# Reading a nanobody interface on an eL8-family protein

The target is a ribosomal protein eL8/eL30/eS12/Gadd45 domain-containing protein from Bacillota, and the sequence here may be just one domain of it. The site combines a largely hydrophobic helical patch, the neighbouring strands and a loop near the N-terminus.

Target sequence: MEGEKSSNSAGPAVVAGLREVTRGIKENRIKSVTIALNADEKLKNQLSSICLLNKIPMSYIRSKEELGQIMGLEVSCSVTGELK

Starting nanobody (VHH): EVQLVESGGGLVQAGGSLRLSCVASGIILSRTIVAWYRQPPGNERDWVATIRGGRTNYADSVKGRFTVSRDNAKNTLYLQMNSLEPEDTATYYCWDFLRNIWGQGTLVTVSS

Here is the predicted structure of the unmutated complex.
């Protein structure tokens, strides 16, 4: 059986959105963050500060639309966090 | 060392089919988010499809024609491409989102 639409293996635990990522960081549940380069400047500044304080590595992707597509969302996505 | 190696590219007539493979080493494909991208000649890389856990999603331009699957025992990702069109001509890459690692690509040429 190919592992196409039905899989018995666990996928990676990733949360999306500023609220969920910020909460995860505060609860020490995030090991890395990805931010869209065209995300709102205030959002990027807030996340950069929080990630620096908590020593969480950050990665970038060129657009919110692309990040949303990668995550399989109906809408754009400014930030994701990989759970520990 | 983490590596992704694509294969299966080649020359195919319009309307034909082709299956690409992406073999991973140093990572477990089921524990990451893997995407297929393609780069048409002279253009930027475009997102084609993603597999995350057991879920797949596709670019509108390939929906109904392309299918992603994964063989966990072989740690290999597949892209089944049907009803190929000349505009599908590109170098196809697999990509590990979480580690930002790309394969070297495999060239697909669709002739009319």

All structures are computed, and each outcome reflects how a prediction model scores the interface, so nothing here is measured. Numbering is sequential along each chain and follows no antibody scheme.

At the start, the nanobody's framework meets target Arg62, Glu66 and Gln69, while CDR2 lies against target Gln69 and Ile70. CDR1 touches target Pro12 and Met71, and CDR3 spans helix and strands. Each step applies script-chosen edits to the working design, the best one so far.

## The CDRs around target Pro12 and Ile70

Step 1, p.Thr32Leu/p.Ile33Trp in CDR1, gives a far poorer predicted binder. Binder Thr32 only grazes target Pro12, while binder Ile33 rests against target Pro12 and Met71. The variant has no reliable pose. Tryptophan may be too bulky here, but the two edits cannot be separated.

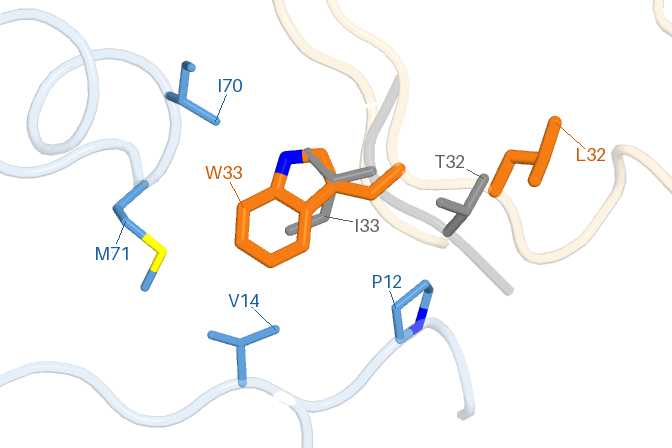
Edits p.Thr32Leu/p.Ile33Trp near target Pro12 and Met71, with old side chains gray, new ones orange and target residues blue. These views use one predicted model apiece and draw its polar contacts as dashes; the text follows the consensus of the predictions, so the two can differ.

Step 2, p.Ser30Asn/p.Phe97Tyr, underperforms badly in silico. CDR1 position 30 stays at the fringe of the interface. In CDR3, tyrosine keeps phenylalanine's contacts with target Thr34, Leu67 and Ile70 and adds a hydrogen bond to target Thr80. That bond may not repay the cost of burying a hydroxyl.

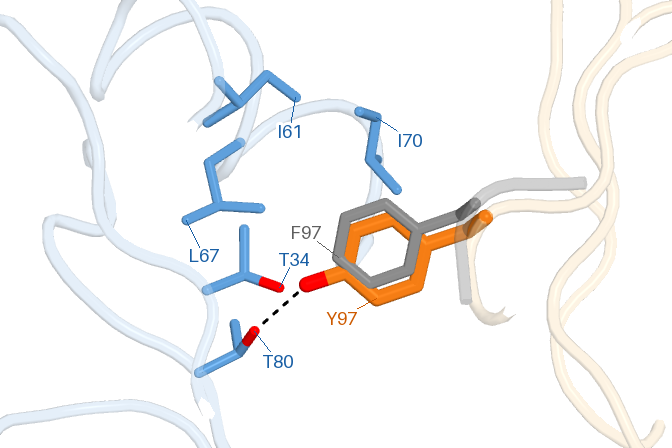
Edit p.Phe97Tyr among target Thr34, Leu67, Ile70 and Thr80.

In step 3, p.Thr50Met/p.Leu98His is expected to hurt greatly. CDR2's Thr50 originally sits against target Ile70, and CDR3's Leu98 against target Pro12 and Glu82. No dependable complex emerges afterwards, so crowding by methionine and the polarity of histidine are only possible causes.

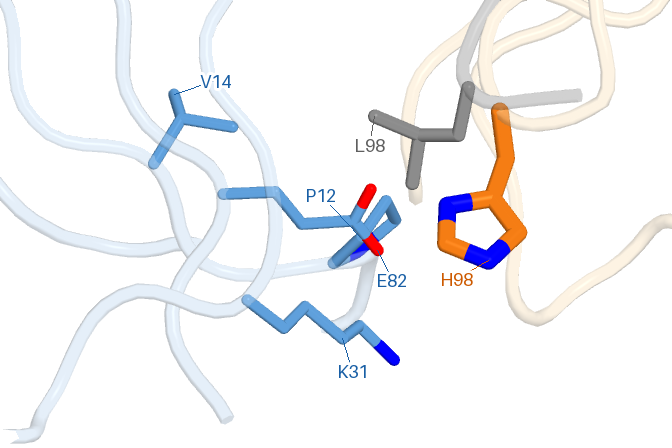
Edit p.Leu98His beside target Pro12, Val14 and Glu82.

Step 4 brings p.Ile51Leu/p.Phe97Pro, which is far inferior by the score. CDR2's Ile51 has no consistent target contact, whereas binder Phe97 covers target Leu67 and Ile70. The new pose is uncertain, but proline removes the aromatic ring and constrains the backbone, which could distort CDR3.

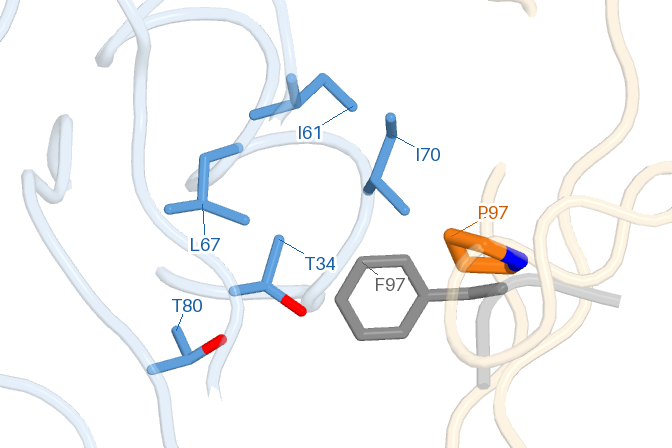
Edit p.Phe97Pro with target Thr34, Leu67 and Ile70.

With p.Thr32Pro/p.Gly54Lys, step 5 is predicted to bind more weakly. Binder position 32 loses its light touch on target Pro12, and CDR2 position 54 makes no lasting contact before or after. The pose shifts: binder Arg31 reaches target Ala13 and the Pro12 backbone, while binder Ile33 trades target Pro12 for Val14. Proline may be reshaping CDR1.

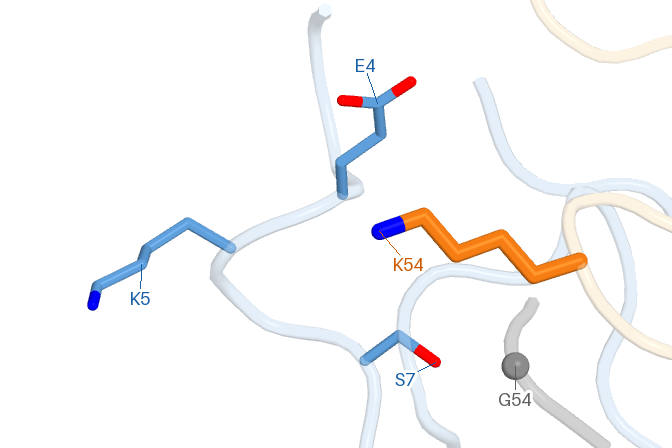
Edit p.Gly54Lys with target Glu4, Lys5 and Ser7.

Step 6, p.Gly54Tyr/p.Phe97Glu, is a much poorer predicted binder. It adds a ring at a CDR2 position that makes no steady contact and replaces the ring facing target Leu67 and Ile70 with a charge. The variant cannot be placed reliably, though a carboxylate would plausibly suit that greasy patch badly.

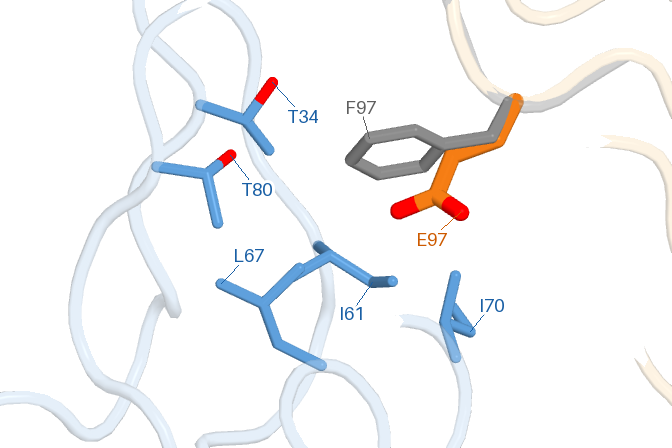
Edit p.Phe97Glu, laid onto the earlier design's pose, near target Leu67 and Ile70.

## CDR2 and the end of the target helix

Step 7 tries p.Arg52Leu/p.Asn57Ile and underperforms in silico. Binder Arg52 only brushes target Pro12, Val14 and Met71, whereas leucine settles against that methionine. Binder Ile57 touches target Gly72 but gives up asparagine's hydrogen bond to the target Gln69 backbone. Binder Phe97 also loses target Ile70, and these losses may outweigh new backbone bonds from binder Thr50 and Arg55.

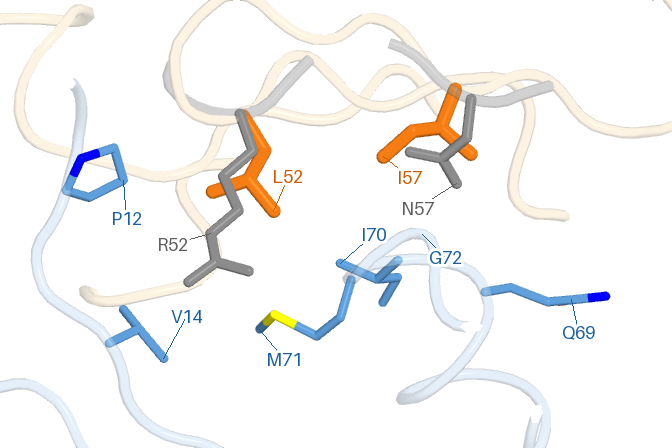
Edits p.Arg52Leu/p.Asn57Ile near target Gln69, Met71 and Gly72.

For step 8, p.Asn57Gly/p.Phe97Trp is predicted to bind far more weakly. Glycine removes the side chain that bonds to target Gln69, and tryptophan may overfill the space beside target Thr34 and Leu67. There is no trustworthy pose to check either idea against.

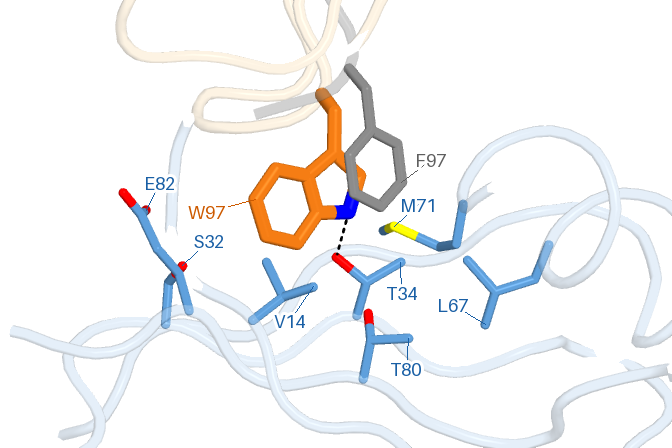
Edit p.Phe97Trp with target Thr34, Leu67, Met71 and Thr80.

Step 9, p.Thr50Met/p.Ile51Tyr, is much inferior by the score. Binder Met50 keeps contact with target Ile70 and extends to Gly72, while binder position 51 remains unengaged. Binder Arg55 gains a bond to the target Gly72 backbone, but binder Asn57 loses its bond to target Gln69. The longer methionine may be displacing that asparagine.

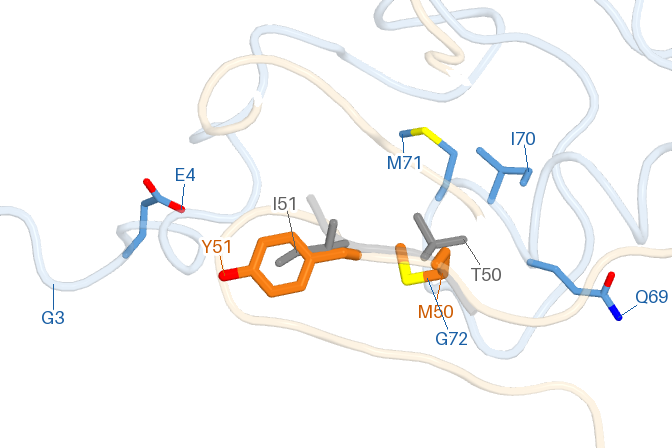
Edits p.Thr50Met/p.Ile51Tyr with target Gln69, Ile70 and Gly72.

Step 10, p.Gly54Asp/p.Asn57His, is a better predicted binder and becomes the working design. Binder Asp54, like the glycine before it, has no stable contact. Where binder Asn57 bonds only to the backbone of target Gln69, histidine bonds to those of target Gln69, Ile70 and Gly72 and leans on Gly72. Binder Trp47 also gains packing against target Ile70, and binder Thr50 a bond to its backbone.

The end of a helix exposes carbonyl groups, and histidine may be well shaped to meet them. The contacts point to position 57, although neither edit is tested alone.

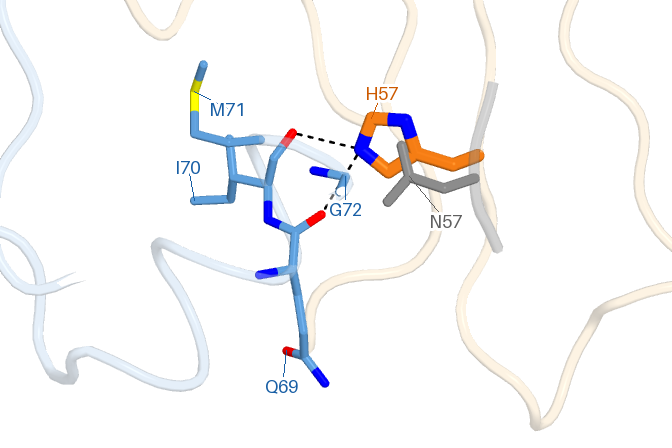
Edit p.Asn57His beside target Gln69, Ile70, Met71 and Gly72.

## The target strands and adjoining loops

In step 11, p.Phe97Met/p.Leu98Phe is predicted to bind more tightly, and both edits are carried forward. Binder Phe97 by now touches target Thr34, Leu67, Ile70 and Met71, while its replacement lies against target Thr34, Met71 and Thr80. Binder Phe98 keeps leucine's contacts with target Pro12 and Glu82 and adds Val14.

Nearby, binder Asn100 picks up target Ser59, and binder Ile33 releases target Pro12. A flexible methionine beside a broad ring may fit the strands better while keeping both positions hydrophobic.

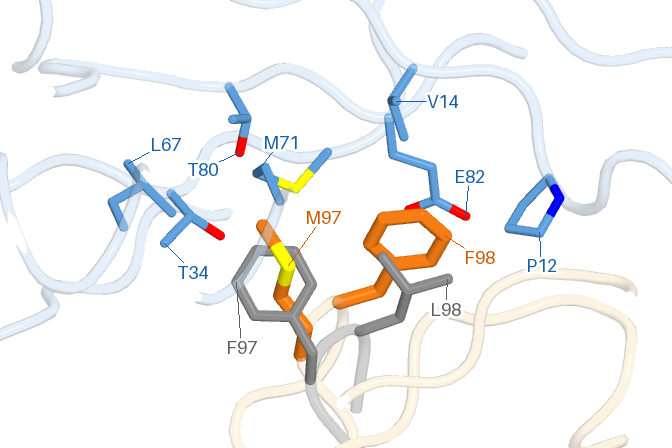
Edits p.Phe97Met/p.Leu98Phe among target Pro12, Val14, Thr34, Met71 and Thr80.

Step 12, p.Ser30Asn/p.Thr50Ser, is about level by the score and is not kept. Binder position 30 still skims target Gly11 and Pro12, and serine preserves threonine's packing and backbone bond with target Ile70. Binder His57 loses its hydrogen bonds while binder Arg99 gains a salt bridge to target Glu82, changes that may offset each other.

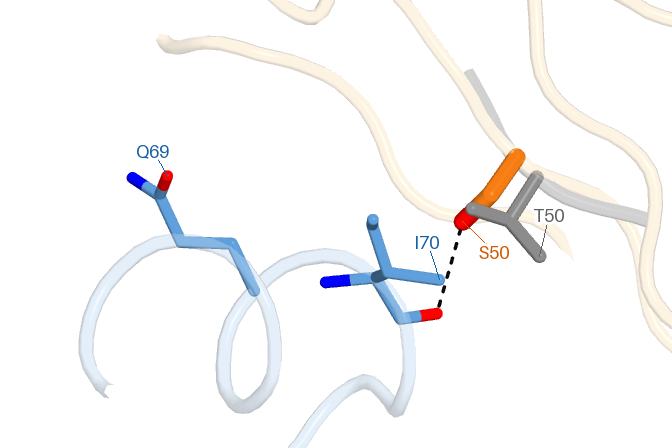
Edit p.Thr50Ser beside target Gln69 and Ile70.

Step 13 introduces p.Thr50Met/p.Gly53Gln, which is expected to hurt severely. Methionine lacks the hydroxyl that binder Thr50 can offer the target Ile70 backbone. Glutamine adds bulk where CDR2's Gly53 lightly meets the target loop from Ser9 to Pro12. Either could obstruct binding, but the pose is unresolved.

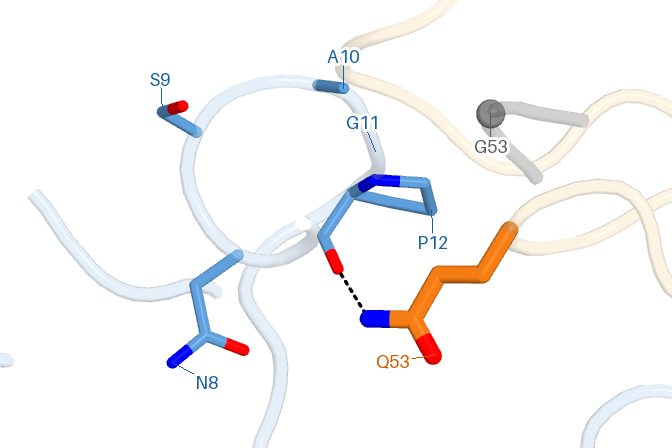
Edit p.Gly53Gln along the target loop from Asn8 to Pro12.

At step 14, p.Ile33Ser/p.Phe98Tyr underperforms by a wide margin in silico. Serine shortens the side chain covering target Met71, and tyrosine adds a hydroxyl to the ring facing target Pro12, Val14 and Glu82. The added polarity may be costly, though no convincing pose is available to show it.

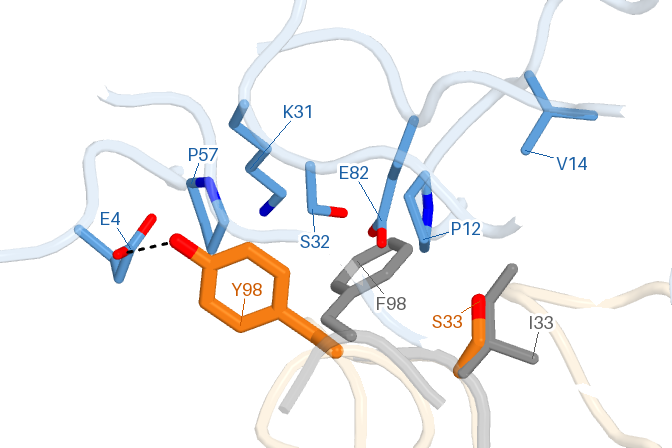
Edits p.Ile33Ser/p.Phe98Tyr with target Pro12, Val14 and Glu82.

Step 15, p.Thr32Trp/p.Phe98Lys, gives a far poorer predicted binder. Binder position 32 goes from grazing target Pro12 to covering target Pro12, Val14, Met71 and Glu82, while binder Lys98 holds none of phenylalanine's contacts. Contacts with target Ser9, Ser59 and Thr80 are lost too. A ring supplied by CDR1 apparently cannot stand in for the one in CDR3.

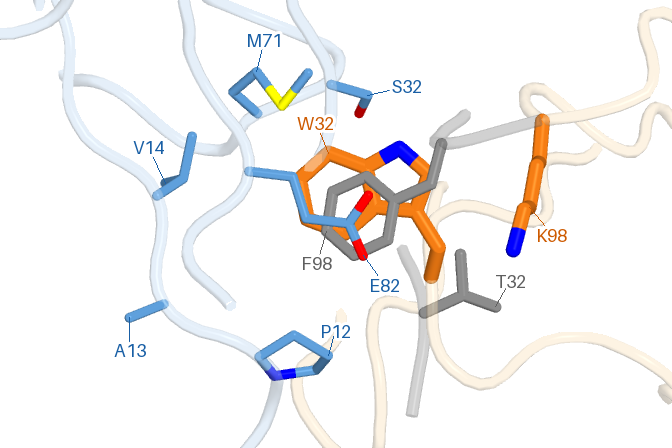
Edits p.Thr32Trp/p.Phe98Lys near target Pro12, Val14, Met71 and Glu82.

## Across the CDR2 and CDR3 surfaces

Step 16, p.Asp54Gly/p.Arg55Tyr, is inferior by the score. In the working design, binder Asp54 now rests against target Ser9, and their backbones share a hydrogen bond. Glycine loses both interactions, while tyrosine replaces an unengaged arginine and scarcely reaches target Asn8. A looser hold on this loop may explain the drop, despite a new salt bridge from binder Arg99 to target Glu82.

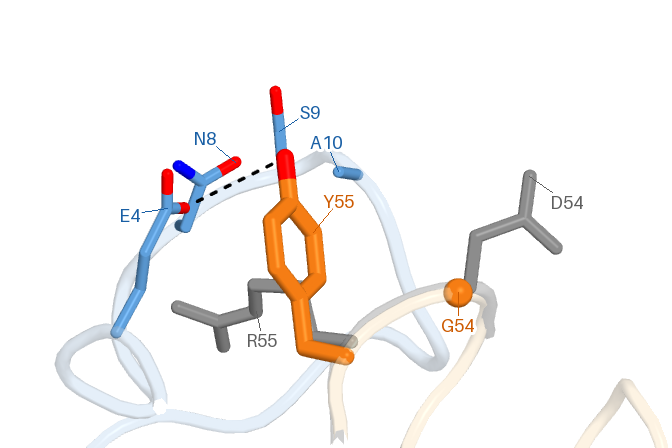
Edits p.Asp54Gly/p.Arg55Tyr near target Asn8, Ser9 and Ala10.

Step 17 restores two starting residues with p.His57Asn/p.Met97Phe and is predicted to bind more weakly. Of histidine's backbone bonds, asparagine keeps only the one to target Gln69. Phenylalanine regains target Leu67 and Ile70 but loses Thr80, and the binder's contacts with target Ser9 and Ser59 disappear. This supports binder His57 and Met97 as a pair, without showing which matters more.

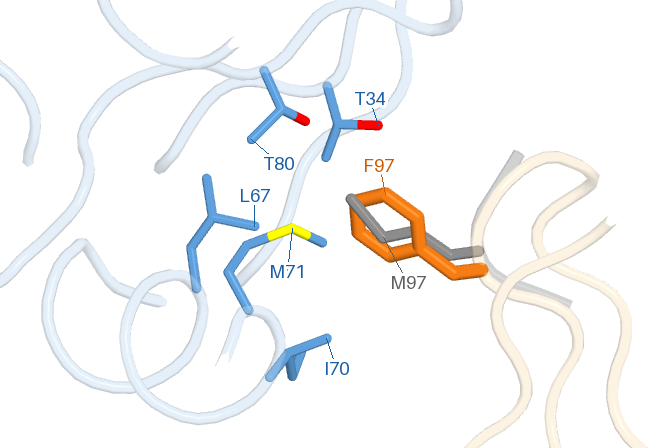
Edit p.Met97Phe among target Thr34, Leu67, Ile70, Met71 and Thr80.

In step 18, p.Met97His/p.Phe98Ser is expected to hurt greatly. Binder His97 still touches target Thr34 and Met71, leaves Thr80, and hydrogen bonds to target Thr34 and Glu82. Binder Ser98 also bonds to target Glu82 but loses the ring's packing, including that against target Pro12 and Val14. The new polar bonds seem a poor exchange for hydrophobic coverage.

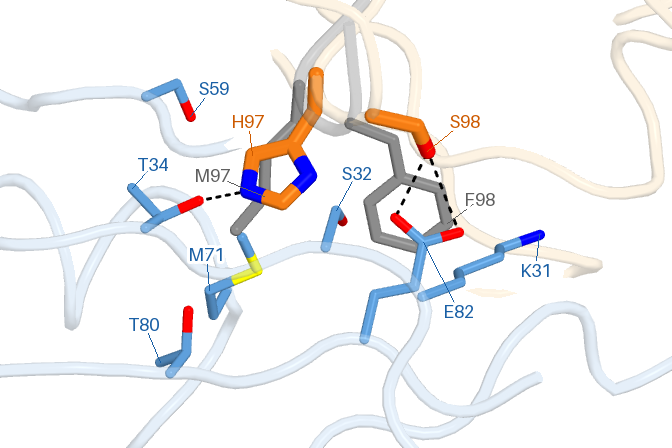
Edits p.Met97His/p.Phe98Ser with target Thr34, Met71 and Glu82.

Step 19, p.Ile33Phe/p.Phe98Val, underperforms heavily in silico. It enlarges the side chain on target Met71 and shrinks the one on target Pro12, Val14 and Glu82. With no reliable pose, the contacts cannot explain the result, but both replacements are hydrophobic, so size and shape probably matter as well.

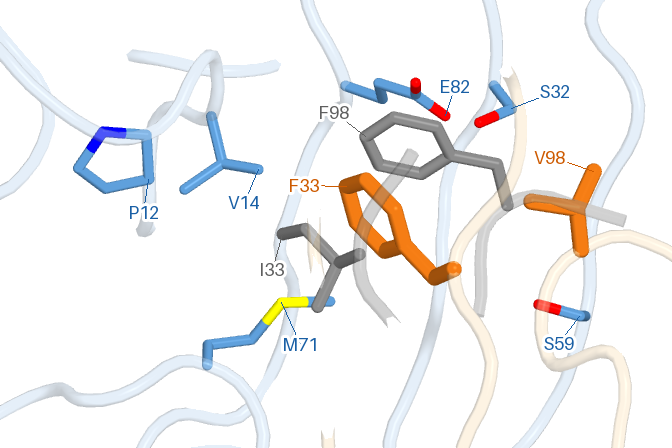
Edits p.Ile33Phe/p.Phe98Val with target Pro12, Val14, Met71 and Glu82.

## The whole interface

The best design is the one from step 11, carrying p.Gly54Asp/p.Asn57His/p.Phe97Met/p.Leu98Phe. It is a far better predicted binder than the start, and its interface is modelled with confidence.

Final sequence: EVQLVESGGGLVQAGGSLRLSCVASGIILSRTIVAWYRQPPGNERDWVATIRGDRTHYADSVKGRFTVSRDNAKNTLYLQMNSLEPEDTATYYCWDMFRNIWGQGTLVTVSS

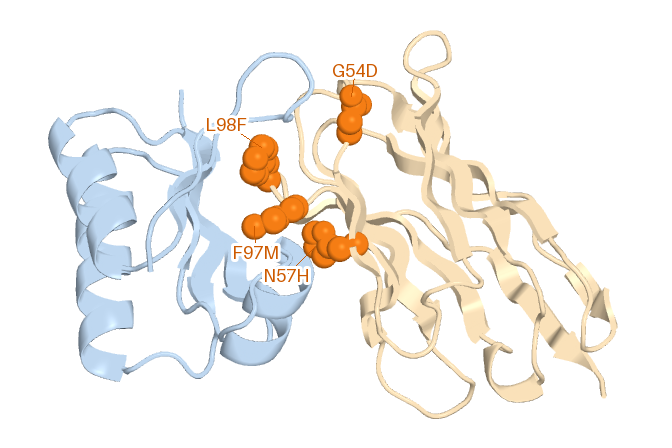
The final complex, with the target pale blue, the binder pale orange and side chains that differ from the start as orange spheres.

The predictions favor a well-fitted hydrophobic core. Binder Met97 lies against target Thr34, Met71 and Thr80, and binder Phe98 against target Pro12, Val14 and Glu82, with binder Ile33 also covering target Met71. In CDR2, they favor residues that meet the target's backbone: His57 at the helix end, a small hydroxyl side chain at position 50 and, more tentatively, Asp54 beside target Ser9 and Arg52 beside target Pro12.

Other contacts appear in both the starting and final designs but are never tested by an edit. Binder Tyr37 bonds to target Glu66, binder Glu44 and Arg45 engage target Arg62, and binder Trp47 and Trp95 lie against the helix.

Because every edit comes with a partner, the warnings are inferences. The predictions disfavor methionine at binder position 50, replacing Ile33 with serine or an aromatic residue, and polar or charged side chains at 97 and 98. Proline or tryptophan at 97 and valine at 98 also appear only in much poorer variants. Overall, the predictions favor hydrogen bonds to the target's exposed backbone, together with nonpolar side chains of matching size over its hydrophobic patch.